The target is very short patch repair protein, a bacterial enzyme that helps correct T:G mismatches in DNA. The site combines an N-terminal helix with an aromatic patch formed by residues later in the chain, and the binder is an 81-residue minibinder with four helices.

Target sequence: MLRSQAQISYNMSRIRSKGSIIERIFEAELRRQRVVYRKHCAIFGKPDFVNSKNKTAIFCDSSFWHGYKYGKTSRHRFKTNKRFWNEKIKANIERDKLVNKTLRKQGWKVFRFWDFQIKKDVGKCVAKVVKSLKVK

Starting binder: SEEDEPDKKGNFTRREWRQMLKGAGKDAEADVKKGLTPEQAILYGDFLIAAKKSGREDLIKEYFSPEVLTKILDLYDEVTQ

In silico complex, binder last:
Amino acid sequence: MLRSQAQISYNMSRIRSKGSIIERIFEAELRRQRVVYRKHCAIFGKPDFVNSKNKTAIFCDSSFWHGYKYGKTSRHRFKTNKRFWNEKIKANIERDKLVNKTLRKQGWKVFRFWDFQIKKDVGKCVAKVVKSLKVK
Amino acid sequence: SEEDEPDKKGNFTRREWRQMLKGAGKDAEADVKKGLTPEQAILYGDFLIAAKKSGREDLIKEYFSPEVLTKILDLYDEVTQ
Repeated sequence: MLRSQAQISYNMSRIRSKGSIIERIFEAELRRQRVVYRKHCAIFGKPDFVNSKNKTAIFCDSSFWHGYKYGKTSRHRFKTNKRFWNEKIKANIERDKLVNKTLRKQGWKVFRFWDFQIKKDVGKCVAKVVKSLKVK
Repeated sequence: SEEDEPDKKGNFTRREWRQMLKGAGKDAEADVKKGLTPEQAILYGDFLIAAKKSGREDLIKEYFSPEVLTKILDLYDEVTQ
């Protein structure tokens, strides 16, 4: 095996792709707080987690892909293809709005948590979901 | 066509991933030459993780040189441990 091929293979193995770390952190906290949930539910918007009994949908959003502070900071933007990136992020923001509106119109409670919020305090994030489940 | 079909999550087509990875690869090469910052390593590392999760490992290999990948991943691992 050539050294460049070995370096490529090694580099690919270093890119961690098993499960979203943010989704795994959130899932662990759902279990700890005894929230009933399902993954991979085939409903509009493809929520990361669903509680079907209480019609509750949960999205764990990447701040990069879902437009956190869109147009206010450049720290998550690439320099090349700025028009493409801006249009794609804008489309994701509009899709998120449509998903929220559609699901809520169908009687769903919709929660969206940013990746940095989950990293900072997932317990607080899940507590908001638990509190909402008690009100219904 | 296959280039227009979205990934399993339905977020981005293969054509969109190719455009993103081509642009990101050019940006990463330039940033590595200037001296990669921790913020840039996080940006590129998180992007590469998303691309691999979406089944686009072949496009990563096409647009990111082994040298660029090594420098990104070295700093990414350092700052995210």

Nothing here is measured in a lab: structures and outcomes alike are computed predictions. At the start, binder helices 1 and 2 cover the target's F64, W65, F78, F84 and W85, while helices 3 and 4 lie along the target helix carrying N11, M12, R14 and I15. Every replacement is in the binder, and each trial is compared with the working design, meaning the best one so far.

Trial 1 is D27K+L73W, and predicted binding goes down. Originally, binder D27 hydrogen-bonds to the target's K79 and T80, and binder L73 rests against target N11, R14 and I15. The variant cannot be placed reliably on the target. A positive charge beside K79 or a bulky ring against the helix could each be responsible.

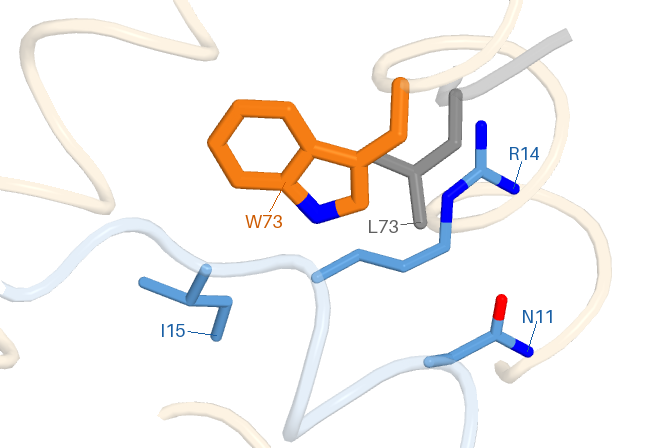
L73W beside target N11, R14 and I15, with the old side chain in gray, the new one in orange and target residues in blue. Throughout, dashed lines are the polar contacts of just the one model drawn; the discussion ignores those that don't recur across predictions.

Trial 2, D31E, matches the working design in predicted binding. Binder D31 forms a salt bridge with target K79, whereas the longer glutamate only grazes it. That bridge seems to contribute little, and the starting sequence stays.

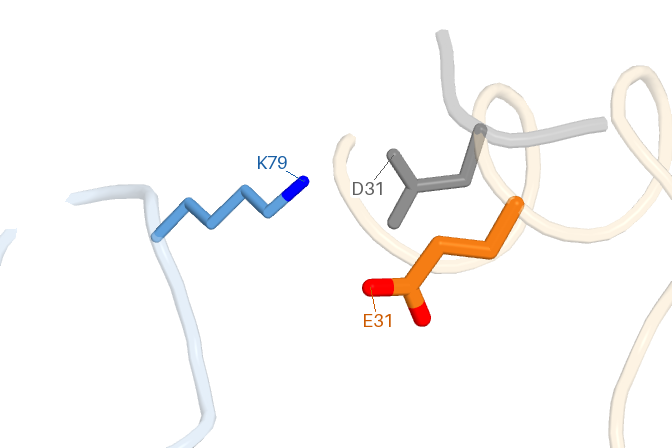
D31E next to target K79.

With G23H+F47K in trial 3, predicted binding weakens. Binder G23 lies at the fringe of target T80 and N81, and binder F47 nestles among target W65, F78 and W85. No dependable pose emerges for the variant. Burying a lysine among those rings would be costly, though the histidine may contribute too.

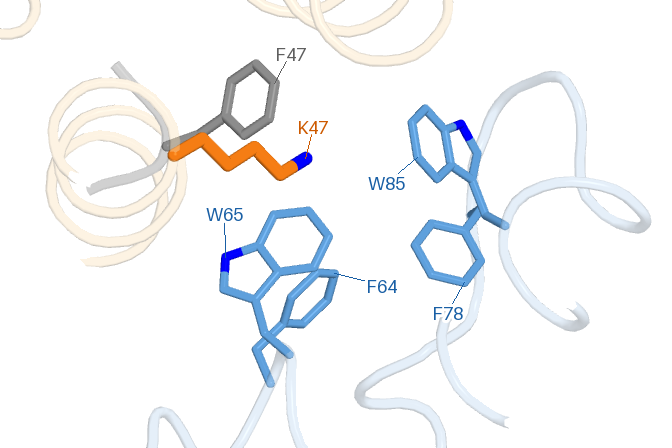
F47K with target F64, W65, F78 and W85.

For the I49V variant in trial 4, predicted binding is essentially unchanged. Both side chains only brush target I15 and R16 from binder helix 2, so there is probably little packing to lose by shortening this one. It is not carried forward.

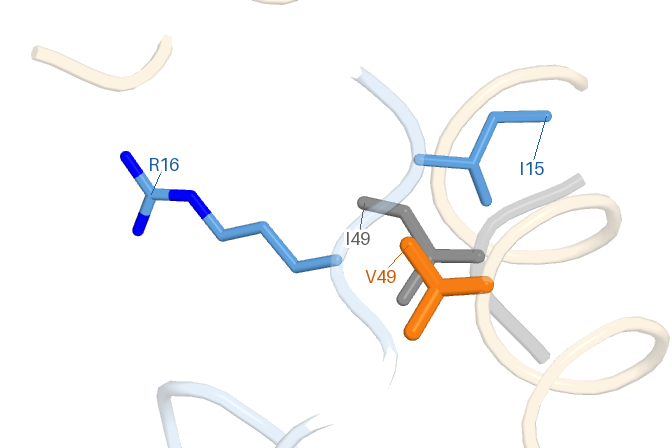
I49V near target I15 and R16.

The takeaway for trial 5, F47W+A50R, is that predicted binding holds steady. Binder W47 keeps the phenylalanine's aromatic partners and also reaches target F64, while binder R50 lies against target W65 as the alanine does. Binder L43, however, loses touch with target F64 and H76. The patch appears to accept a larger ring, but the pair offers no net gain and is dropped.

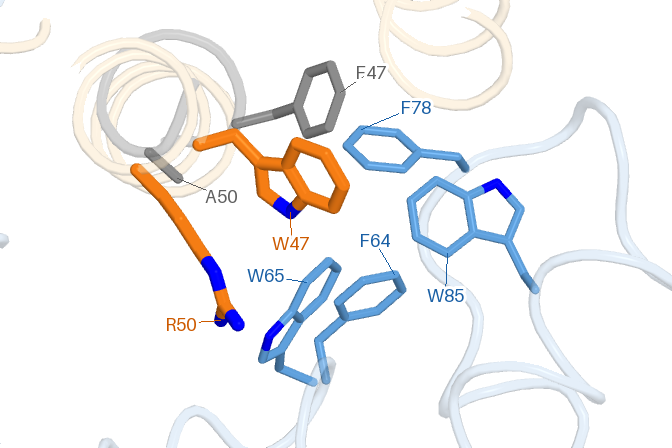
F47W+A50R against target F64, W65, F78 and W85.

Trial 6 is A24D+F47E+K61I+D77E, and the predicted direction is downward. In the working design, binder A24 and F47 touch the aromatic patch, binder K61 lies on target I8 and M12, and binder D77 pairs with target R14. The variant has no trustworthy placement. Putting carboxylates into a hydrophobic patch is the likeliest problem, though no single replacement can be blamed.

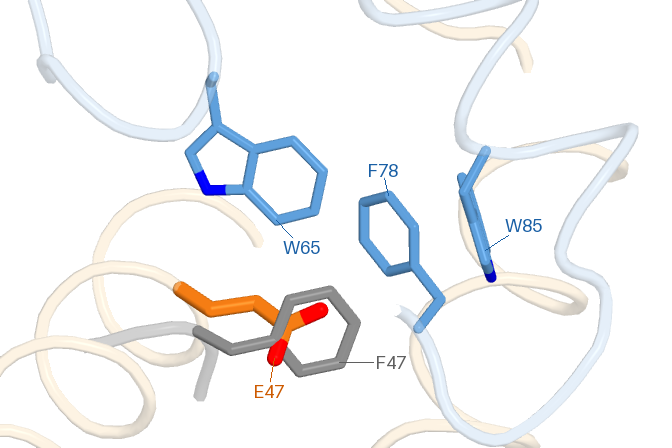
F47E among target W65, F78 and W85.

Trial 7, Q19R+E57R, comes out level with the working design in predicted binding. Binder position 19 still leans on target F84 but loses a backbone hydrogen bond to N81, and binder position 57 still touches target M12. Arginine's long stem can plausibly supply the same packing as the old side chains. Neither replacement is kept.

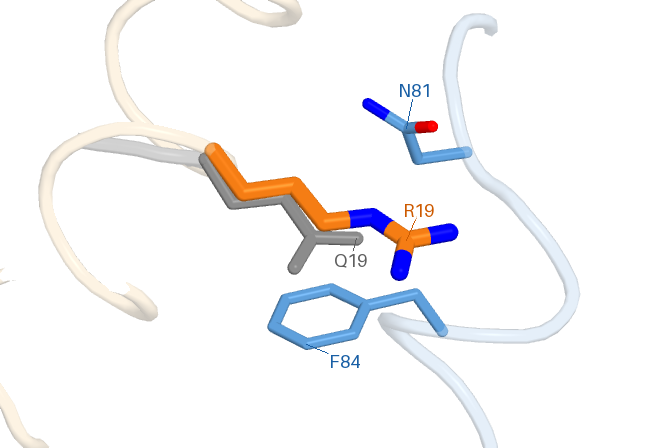
Q19R beside target N81 and F84.

With K9D+N11L+G23L+D27S in trial 8, predicted binding improves. In the binder's N-terminal loop, L11 settles against target N92 and R95, where the asparagine only skims R95. In helix 1, binder L23 covers target N81 and F84, adding a surface that glycine cannot offer. Binder position 9 stays marginal near target K46, and binder S27 gives up the aspartate's hydrogen bonds to target K79 and T80.

New nonpolar packing seems to outweigh the lost polar contacts, although the credit cannot be divided. All four replacements enter the working design.

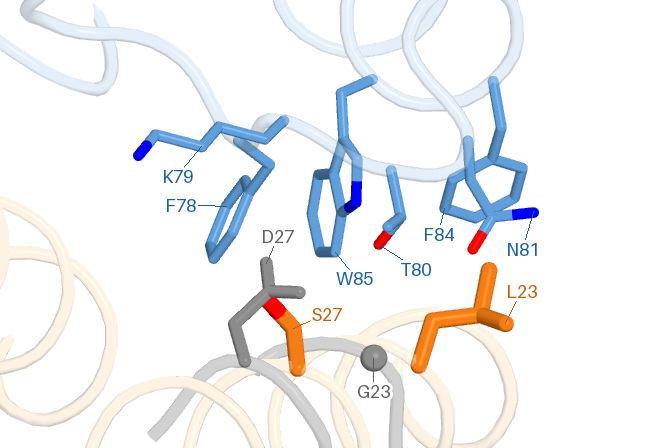
D27S and G23L with target F78, K79, T80, N81, F84 and W85.

For I49V+D77N in trial 9, binding is predicted to deteriorate. Binder I49 now sits against target K18 and G19, and the valine touches R16 instead. Binder D77 forms salt bridges with target R14 and K18, which neutral asparagine cannot maintain. The lost charge is the stronger suspect, since I49V is harmless in trial 4, but the isoleucine's contacts have changed since then.

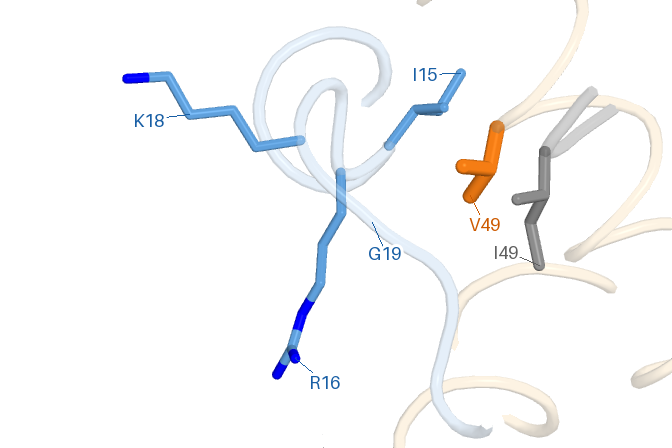
I49V near target I15, R16, K18 and G19.

The takeaway for trial 10, L73F, is a large drop in predicted binding. Binder L73 fits against target N11, R14 and I15, and with phenylalanine there no reliable complex is found. The space probably suits a leucine's shape better than a rigid ring, which would also fit the tryptophan variant in trial 1.

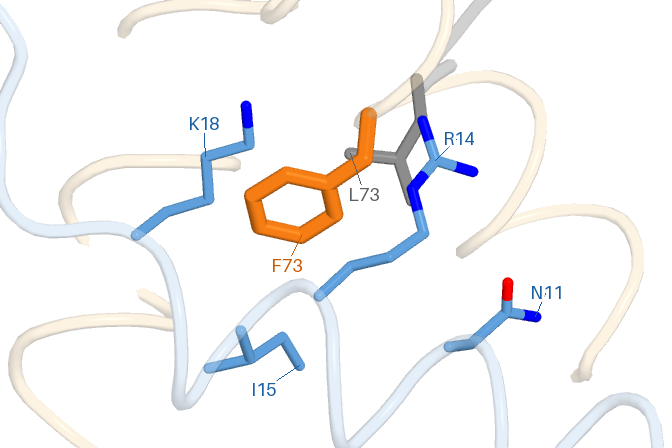
L73F against target N11, R14, I15 and K18.

Trial 11 is D77W, and predicted binding moves down. The binder's tryptophan lies on target R16 and makes a hydrogen bond to the backbone of R14, but the aspartate's salt bridges to R14 and K18 are gone. Together with trial 9, this suggests that negative charge is worth more here than extra surface.

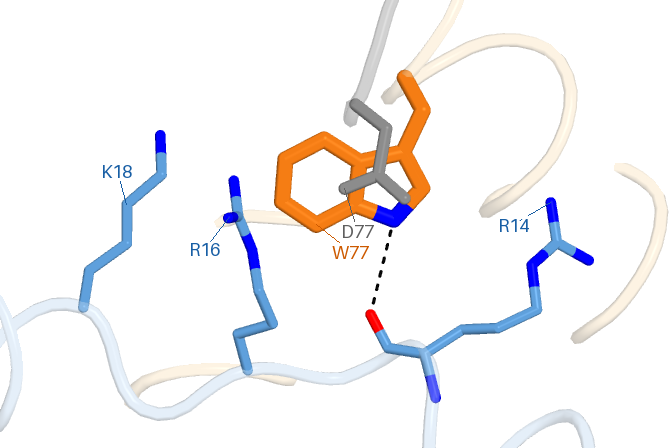
D77W with target R14, R16 and K18.

Trial 12, L43F+T70Q, underperforms the working design in predicted binding. Binder F43 touches the same target residues as the leucine: F64, R77 and F78. Binder T70 hydrogen-bonds to target Q7 and N11, while glutamine keeps only the Q7 bond. Packing shifts elsewhere too, with binder A24 leaving target W85. Either the larger ring or the missing bond could be the cause.

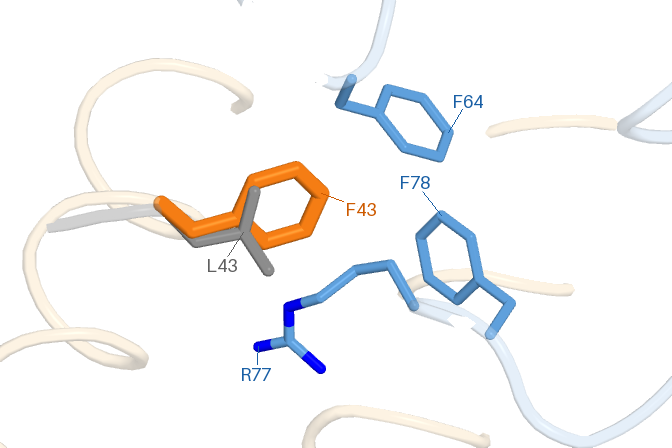
L43F with target F64, R77 and F78, the old binder laid onto the new pose.

With L43G in trial 13, predicted binding weakens. Without a side chain, binder position 43 hardly reaches target F64, R77 or F78. Glycine also tends to destabilize helices, so the loss may reflect both poorer packing and a looser helix 2.

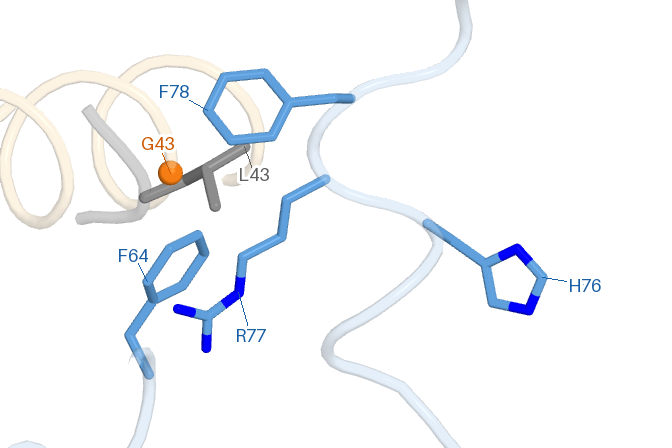
L43G near target F64, H76, R77 and F78.

For the A24E variant in trial 14, predicted binding deteriorates sharply. Binder A24 tucks its methyl group against target F78 and W85, and the glutamate variant has no credible pose. A long, charged side chain probably finds neither room nor water between those rings, which is consistent with the aspartate variant in trial 6.

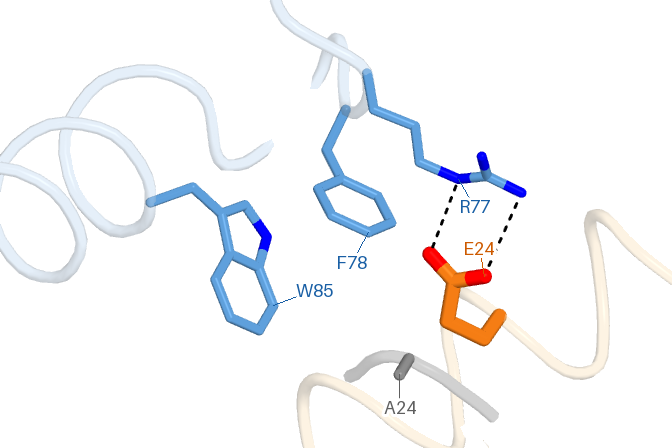
A24E with target R77, F78 and W85.

The takeaway for trial 15, L11R+L23V+L48N+L73I, is much weaker predicted binding. This removes binder leucines that cover target N92 and R95 (L11), N81 and F84 (L23), I15 (L48), and N11, R14 and I15 (L73). The variant's position on the target is left uncertain. Arginine beside R95 may be repelled, asparagine is a poor partner for I15, and the beta-branched residues change the fit, but these effects cannot be separated.

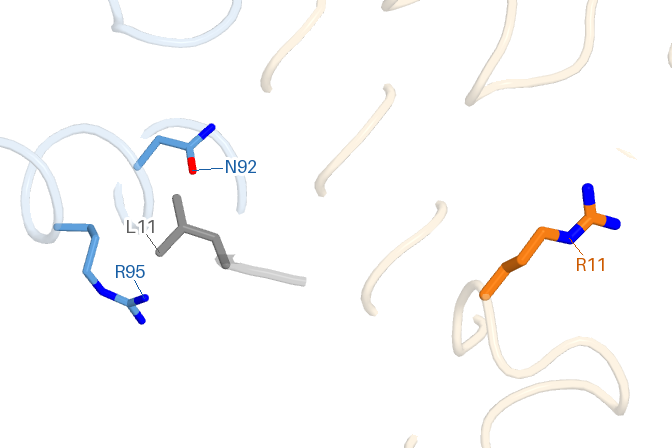
L11R beside target N92 and R95, the variant laid onto the earlier design's pose.

Trial 16 is K52V, and predicted binding goes up by a large margin. Both side chains rest on target I15 and R16, so the list of direct partners does not explain the gain. Plausibly, valine gives I15 a compact hydrophobic neighbor while removing a positive charge next to R16. Binder E57 now reaches target R16, and binder K53 reaches target G19. K52V joins the working design.

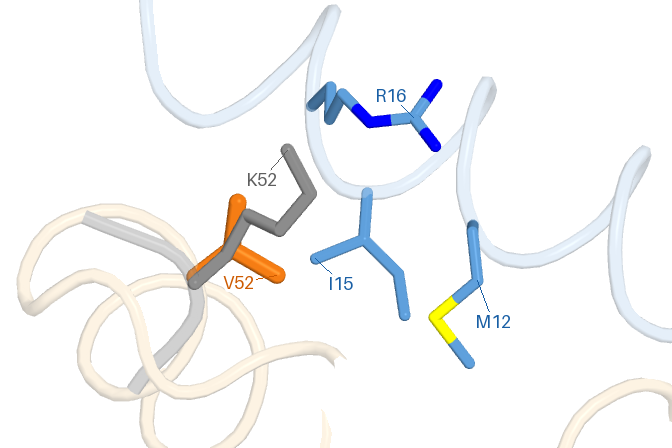
K52V with target M12, I15 and R16.

Trial 17, P66Y, matches the working design in predicted binding. In binder helix 4, the proline sits on target Q7 and I8, whereas tyrosine spreads over R3, Q7 and N11. Binder T70 also loses its hydrogen bond to target Q7. The gains and losses may cancel, and proline stays.

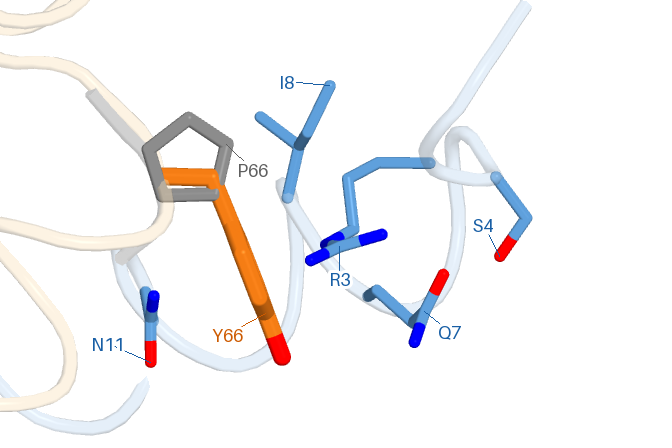
P66Y along target R3, S4, Q7, I8 and N11.

With L23G+T70L in trial 18, predicted binding weakens greatly. Returning binder position 23 to glycine removes its packing on target N81 and F84. Binder L70 cannot make threonine's hydrogen bonds to target Q7 and N11, and makes only glancing contact there. Separate parts of the interface suffer at once, so the share of each is unknown.

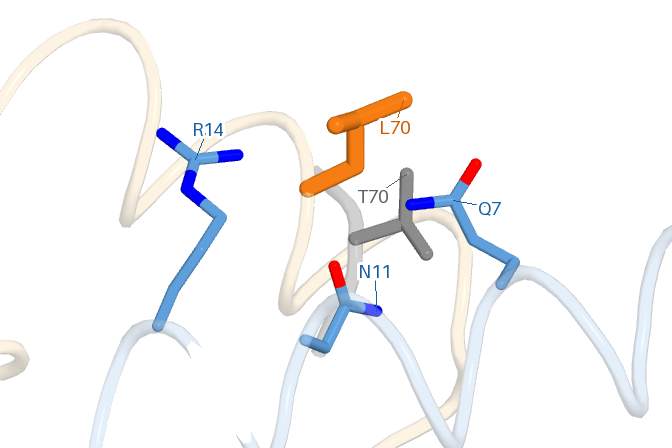
T70L near target Q7, N11 and R14.

For L43A+D46S in trial 19, binding is predicted to improve. Binder A43 keeps contact with target F64 and F78 while letting go of R77, and binder S46 rests on target F64, which the aspartate scarcely reaches. Elsewhere, binder L11 and F12 gain target A91, and binder L23 gains target W85.

Smaller, uncharged side chains may let helix 2 seat better, with alanine retaining the packing that glycine loses in trial 13. Neither replacement is tested alone, and both are kept.

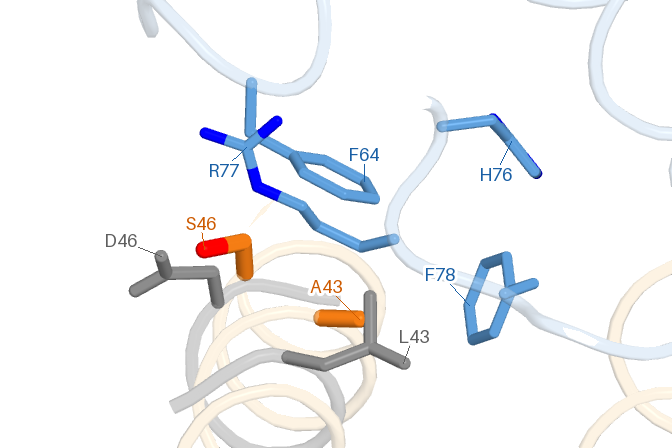
L43A+D46S with target F64, H76, R77 and F78.

The best design overall is the one from trial 19, carrying K9D+N11L+G23L+D27S+L43A+D46S+K52V. Its modelled interface is confident, and its predicted binding is far better than that of the start.

Final binder: SEEDEPDKDGLFTRREWRQMLKLAGKSAEADVKKGLTPEQAIAYGSFLIAAVKSGREDLIKEYFSPEVLTKILDLYDEVTQ

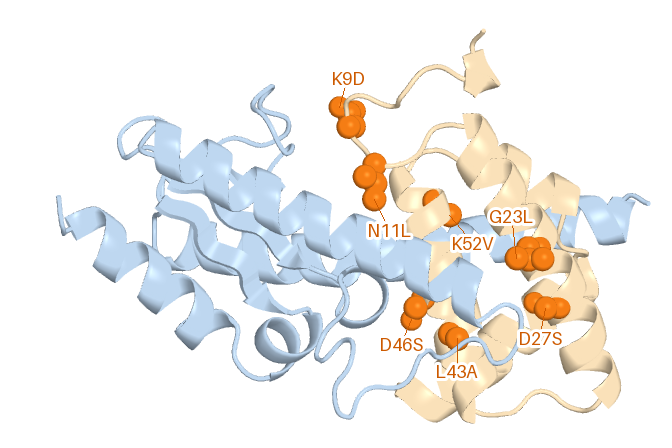
The whole final complex, with the target in pale blue, the binder in pale orange and side chains that differ from the start as orange spheres.

So what does this target want? Over its aromatic patch, the predictions favor close, uncharged packing: an aromatic residue at binder position 47, alanine at 24, and the small pair A43 and S46, with binder F12, W17 and M20 completing the cover. Leucines at binder positions 11 and 23 extend that surface toward target R95 and F84, though their support comes from combined replacements.

Along the target's N-terminal helix, the predictions favor valine at binder position 52, the clearest single gain, and leucine at 73. They also favor an acidic residue at 77 facing target R14 and K18 and, less certainly, threonine at 70 for hydrogen bonds to target Q7 and N11. Binder positions 19, 31, 57 and 66 look more forgiving.

The changes to avoid, on these predictions, are charges at binder positions 24 and 47, aromatic rings at 73, glycine at 43, and losing the negative charge at 77.